Interface mutations in a minibinder against a DNA polymerase beta domain

The target is a DNA polymerase beta domain protein region from the TACK group.

Target sequence: MGELRRLAQELGAVVYLFGSYARGDFVLDSDVDIVVVSKRFEGVGYLDRVAAVRALLPPDIGFDVIALTPGEFEERLGSSFYKEISKYWIKIEP

Starting binder sequence: SNFSLEELAKGLYDAILKLDASDEPVKAIEEAKSKAEREGNTTNIRVFSAALSAAEDGDPILALSIITNAFERLFPKNVEKAMEFARRQ

Here is the predicted structure of the unmutated complex.
Amino acid sequence: MGELRRLAQELGAVVYLFGSYARGDFVLDSDVDIVVVSKRFEGVGYLDRVAAVRALLPPDIGFDVIALTPGEFEERLGSSFYKEISKYWIKIEP
Amino acid sequence: SNFSLEELAKGLYDAILKLDASDEPVKAIEEAKSKAEREGNTTNIRVFSAALSAAEDGDPILALSIITNAFERLFPKNVEKAMEFARRQ
């Protein structure tokens, strides 16, 4: 959890934890599912966004990353995926 | 048995770049899936099928994340090494 707060601070981002780690039904080798929302991603290609996020995360833990600009995030909030995960996600702010 | 690490990585990397640049995300993924089908690349077909479903539901960034996370799993601790490897192919 401290690593995700540091990530949020370094990128000026909001981080949303979802999936098994947010629900509390994870197993030892479960990937950690996160959405990272930052203005720093504006004009940045998707692989470069993910690389910037991954550089701030522990290399030993599997993360599944979704990296969005605030505008992209707002456009997606109505989708079935985000409607579902927003019921239980954990919001982590800088 | 089916495909080398290099072949899997290249197919995923190329699809990520095309999808990220595309105004037609469903078409871009369909083309990547069709190429994987012609090559008999069943691993990448499964990845592209999942991504296609997300794009058809109107979430091309979720689709992109599905492909990117599969690419990263080939090199689980170093995305930058995976990108460098794919560029050299």
């Amino acid at each position: 959890m401290g690593e995700l707060r540091r990530l949020a601070q370094e990128l000026g981002a909001v981080v949303y934890l979802f999936g098994s780690y947010a629900r509390g039904d994870f197993v030892l080798d479960s990937d950690v599912d996160i959405v990272v929302v930052s203005k720093r991603f504006e004009g940045v290609g998707y692989l470069d966004r993910v690389a910037a996020v991954r550089a701030l995360l522990p290399p030993d833990i599997g993360f599944d990353v979704i990296a969005l600009t605030p505008g992209e995030f707002e456009e997606r909030l109505g989708s079935s995926f985000y409607k579902e995960i927003s019921k239980y996600w954990i919001k982590i702010e800088p | 048995s089916n495909f080398s690490l290099e072949e899997l990585a290249k197919g995923l990397y190329d699809a990520i770049l095309k999808l990220d640049a595309s105004d037609e995300p469903v078409k871009a993924i369909e083309e990547a899936k069709s190429k994987a089908e012609r090559e008999g690349n069943t691993t990448n077909i499964r990845v592209f099928s999942a991504a296609l479903s997300a794009a058809e539901d109107g979430d091309p960034i979720l689709a992109l994340s599905i492909i990117t996370n599969a690419f990263e799993r080939l090199f689980p601790k170093n995305v930058e090494k995976a990108m460098e490897f794919a560029r050299r192919q």

All structures and binding effects here are computed, and only experiments could confirm them.

Leu62→Lys, in helix 4 of the starting binder, is predicted to weaken binding. Leucine rests against the target's Phe81, and a charged side chain is probably a poor partner for that ring, though the mutant cannot be placed reliably. The starting design stays as the template, meaning the best design so far, on which each mutant is built and judged.

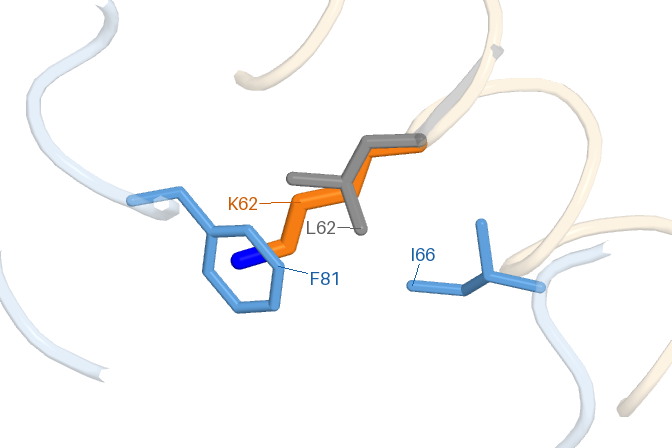
Leu62→Lys near target Ile66 and Phe81, with the old side chain gray, the new one orange and target residues blue. These views use one predicted model apiece and draw its polar contacts as dashes; the description keeps to bonds found in a majority of the models.

With Leu62→Val, computed binding goes down sharply, and no dependable bound structure emerges. Valine is hydrophobic but shorter than leucine, so it may fail to reach the target's Phe81.

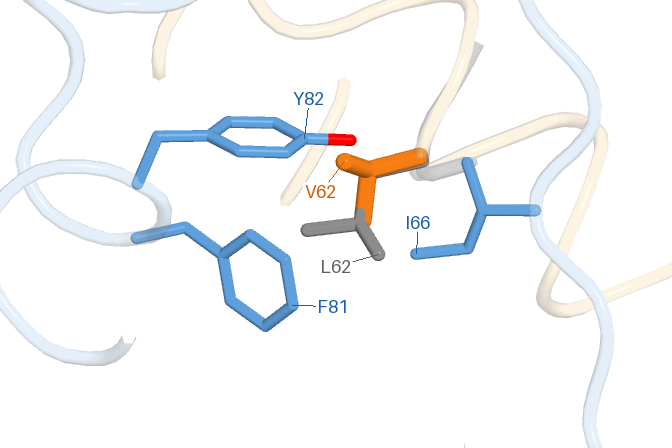
Leu62→Val laid onto the template's pose, with target Ile66, Phe81 and Tyr82.

Ser65→Tyr is computed to be strongly unfavorable. This small helix 4 residue sits against Ile66 in a target strand. A bulky ring could hold the two surfaces apart, although the mutant's placement is too uncertain to show this.

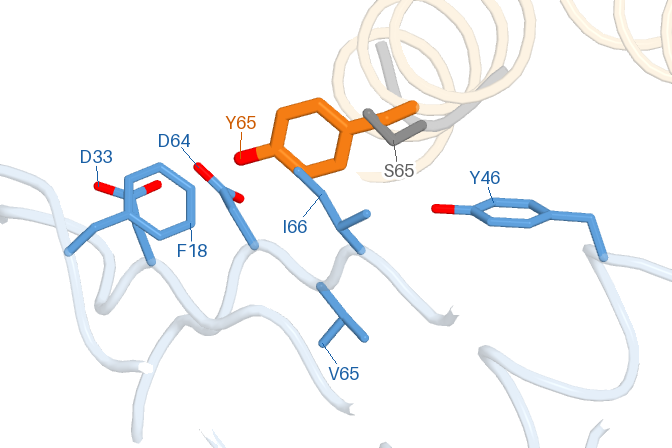
Ser65→Tyr among target residues including Tyr46, Asp64, Val65 and Ile66.

Ser65→Ile is predicted to weaken binding greatly. A hydrophobic partner for the target's Ile66 sounds reasonable, yet the complex is no longer well defined. Available space may matter more here than hydrophobicity.

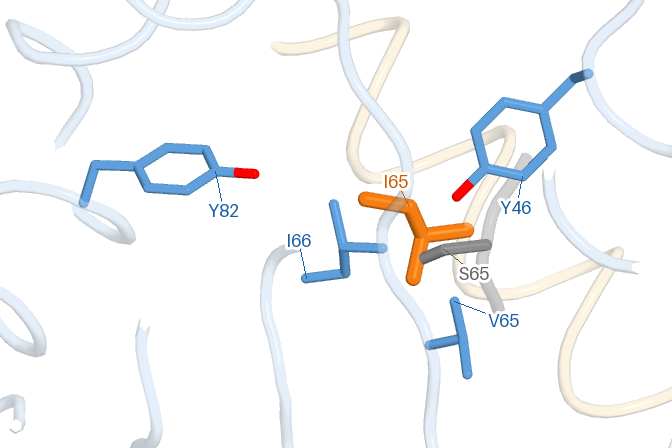
Ser65→Ile with target Tyr46, Val65, Ile66 and Tyr82.

For Leu64→Trp, also in helix 4, computed binding goes down. Leucine lies against the target's Tyr46, while tryptophan yields no trustworthy arrangement. Its broad, rigid ring probably fits that spot less well.

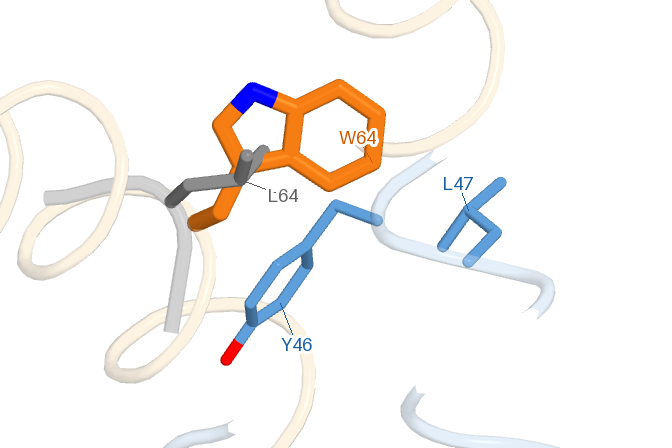
Leu64→Trp beside target Tyr46 and Leu47.

Ser65→Met is computed to be highly unfavorable, and it leaves the binding geometry unresolved. Methionine is unbranched and flexible, so this result points to bulk itself as the likely problem where serine meets the target's Ile66.

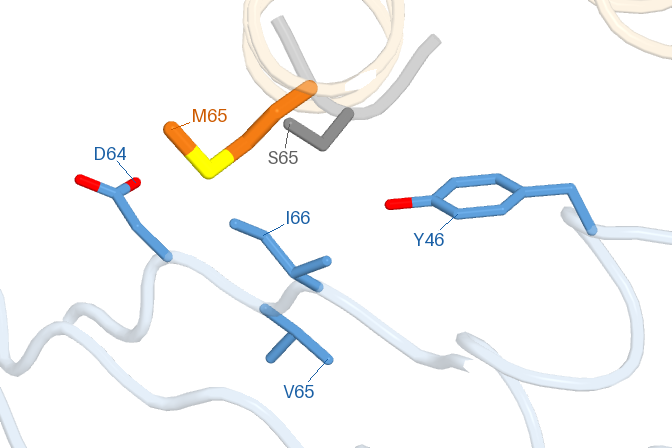
Ser65→Met with target Tyr46, Asp64, Val65 and Ile66.

Asp59→Met, in a binder loop, is predicted to weaken binding. Aspartate forms a salt bridge with the target's Arg76, which neutral methionine cannot replace. That loss is a plausible cause, though the mutant's own contacts are uncertain.

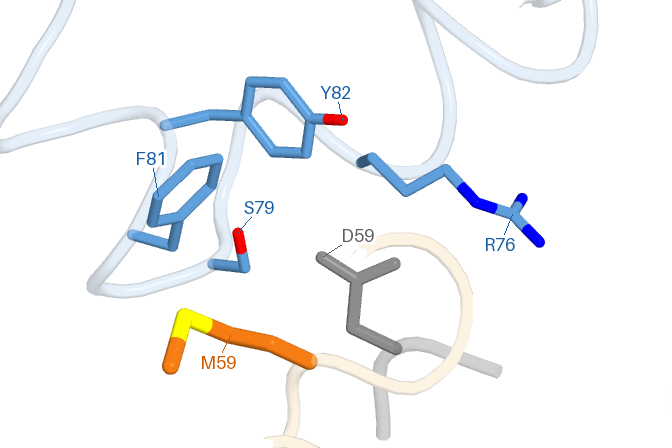
Asp59→Met near target Arg76, Ser79, Phe81 and Tyr82.

Arg73→Phe sends computed binding far down. From helix 4, arginine makes salt bridges with the target's Asp31 and Asp64. Phenylalanine gives no convincing complex, presumably because it offers those acidic groups neither a positive charge nor a hydrogen bond donor.

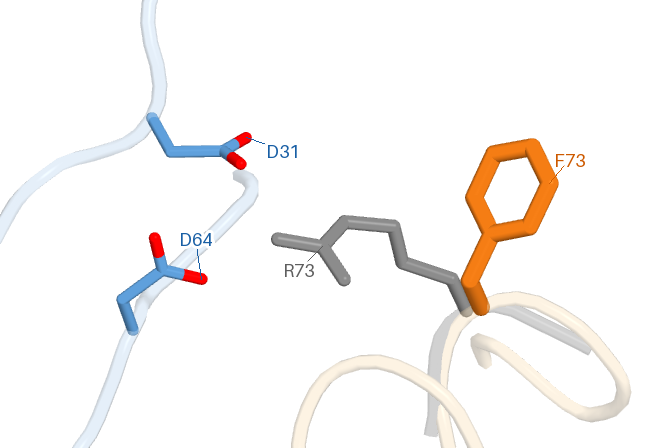
Arg73→Phe with target Asp31 and Asp64.

Arg73→Lys is predicted to strengthen binding, and this mutant becomes the template. Lysine keeps the salt bridges to the target's Asp31 and Asp64. Together with the phenylalanine result, this suggests that the site needs a positive charge, but the unchanged contacts do not explain why lysine beats arginine.

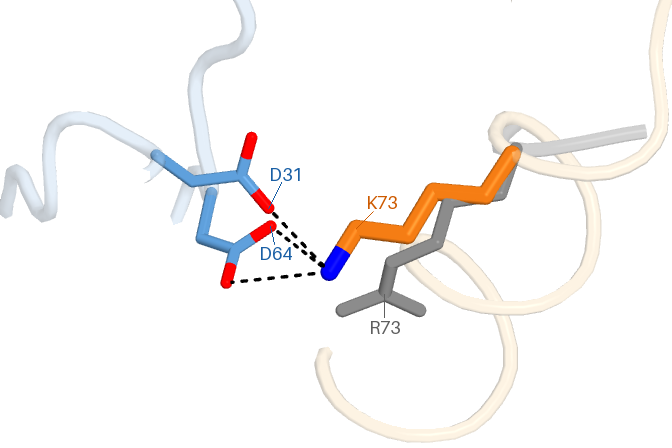
Arg73→Lys with target Asp31 and Asp64.

Lys77→Leu leaves computed binding about the same and is not kept. Lysine, in the loop after helix 4, leans on the target's Asp60, whereas leucine makes no consistent contact. The lysine contact therefore seems to contribute little.

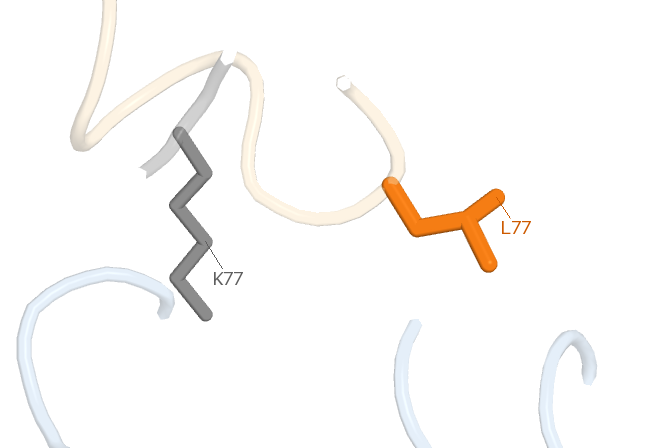
Lys77→Leu with the template laid onto the mutant's pose and no target residue close enough to draw.

Leu64→Tyr is computed to be very unfavorable. Leucine's packing against the target's Tyr46 gives way to a poorly determined complex. Both aromatic replacements lose to leucine, and since the smaller one suffers the larger drop, shape or polarity may matter as well as size.

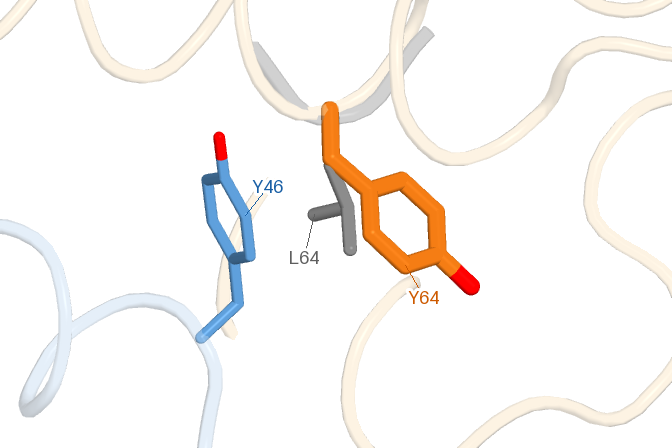
Leu64→Tyr beside target Tyr46.

With Ser65→Val, computed binding goes down. Valine still touches the target's Ile66, but the surrounding interface shifts. Binder Phe71 and Met83 gain contacts with target Leu47 and Ala51, respectively, while binder Leu62, Thr68 and Glu72 lose their packing against target Phe81, Val50 and Arg54. Even a little extra bulk may change how the helix sits, consistent with the heavier penalties for larger residues.

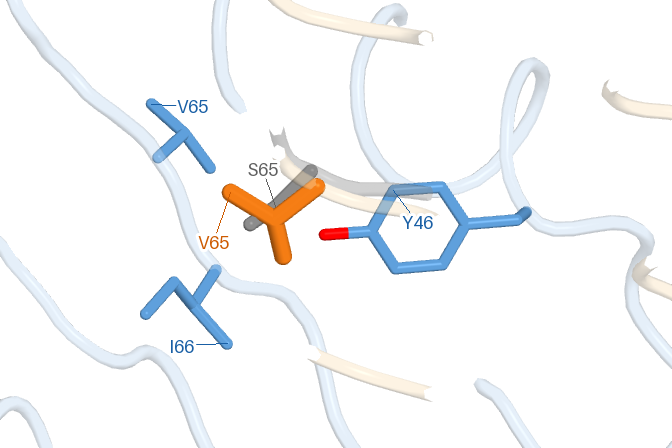
Ser65→Val with target Tyr46, Val65 and Ile66.

Leu62→Ile is predicted to weaken binding. Isoleucine retains contact with the target's Phe81, but the neighboring binder residue Ile61 loses its contact with the target's Glu72. Isoleucine and valine both branch next to the backbone, which may suit this helical position less well than leucine's shape.

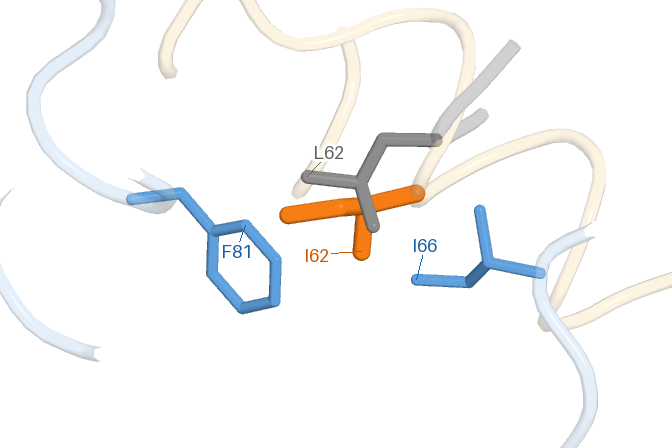
Leu62→Ile near target Ile66 and Phe81.

Lys77→Asn is computed to be favorable and joins Lys73 in the template. Where lysine rested against the target's Asp60, asparagine only grazes that residue and Pro59. A short polar side chain may suit this target loop better than lysine or leucine does, but such faint contacts do not settle the reason.

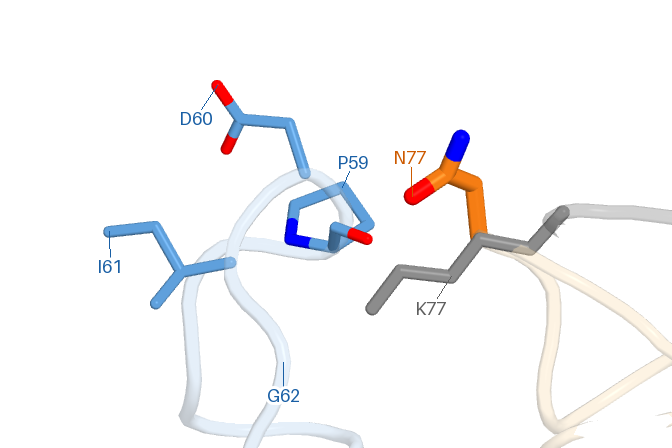
Lys77→Asn beside target Pro59, Asp60, Ile61 and Gly62.

For Ile16→Leu, in helix 1, computed binding goes down steeply. Either side chain contacts the target's Leu47, but in the mutant the binder's Asp20 loses both its packing against target Tyr46 and its hydrogen bond to that residue's backbone. New packing from binder Asp59 and Ile61 against target Arg76 apparently cannot compensate. Isoleucine's shape may help hold helix 1 where Asp20 can reach its partner.

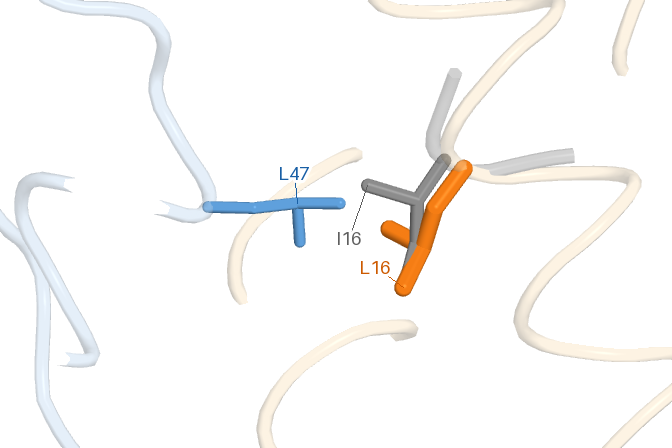
Ile16→Leu beside target Leu47.

Ile61→Met makes no appreciable difference to predicted binding, so the template keeps isoleucine. Both residues reach from helix 4 to the target's Tyr46 and Leu68. Methionine gives up the contact with target Glu72, while binder Ser65 gains one with target Tyr46, possibly an even trade.

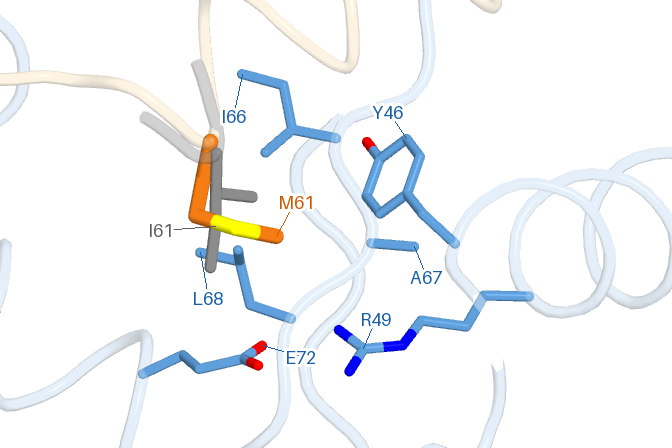
Ile61→Met among target residues including Tyr46, Leu68 and Glu72.

Glu72→Phe, in the binder's helix 4, is predicted to strengthen binding greatly and is carried forward. Glutamate lay against the target's Arg54 and formed a salt bridge with it. Phenylalanine gives up the charge pair but still touches Arg54, and it also covers Leu47, Val50 and Ala51 on the same target helix. Binder Ser65 and Thr68 gain contacts with target Tyr46 and Leu47, respectively. Burying this largely nonpolar patch is probably worth more than the salt bridge was.

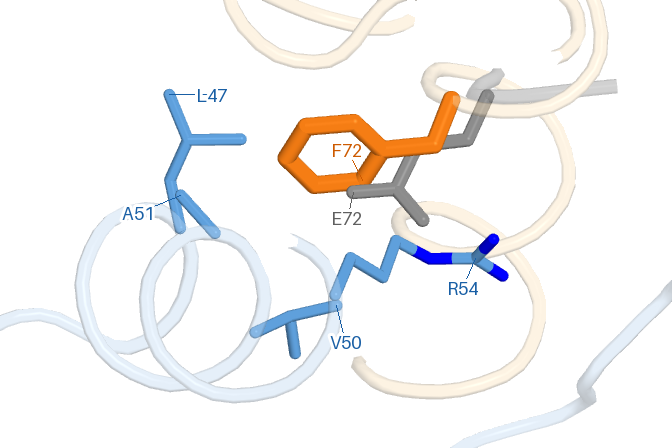
Glu72→Phe with target Leu47, Val50, Ala51 and Arg54.

The best design overall is Glu72→Phe/Arg73→Lys/Lys77→Asn, with much stronger predicted binding than the start and a confidently modelled interface.

Its sequence: SNFSLEELAKGLYDAILKLDASDEPVKAIEEAKSKAEREGNTTNIRVFSAALSAAEDGDPILALSIITNAFFKLFPNNVEKAMEFARRQ

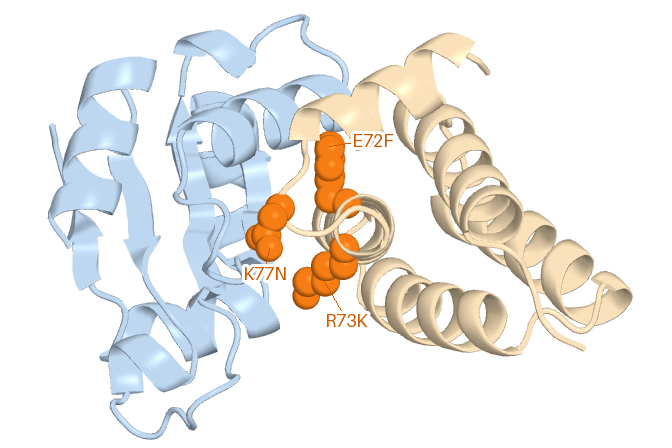
The whole complex, with the target pale blue, the binder pale orange and the Glu72→Phe/Arg73→Lys/Lys77→Asn side chains as orange spheres.

The predictions favor a binder that covers the target's helical surface from Tyr46 to Arg54 with closely fitted, mostly nonpolar side chains. Phenylalanine at binder position 72 gives the largest gain. In the best design it surrounds target Leu47 together with binder Tyr13, Ile16, Thr68, Phe71 and Met83, while binder Asp20, Ile61 and Leu64 engage target Tyr46. Shape appears to matter: the binder does best with isoleucine at 16 and leucine at 62 and 64, although 61 also accepts methionine.

At the binder's polar positions, the predictions favor a small Ser65, which in the best design hydrogen bonds to target Tyr46, and a positive charge at 73, preferably lysine, facing target Asp31 and Asp64. They also favor keeping Asp59 near target Arg76 and placing asparagine at 77, where the final model shows a hydrogen bond to the backbone of target Pro59.

The changes they disfavor are added bulk at 65, aromatic rings at 64 or 73, a charged or beta-branched residue at 62, and even the seemingly conservative swap to leucine at 16.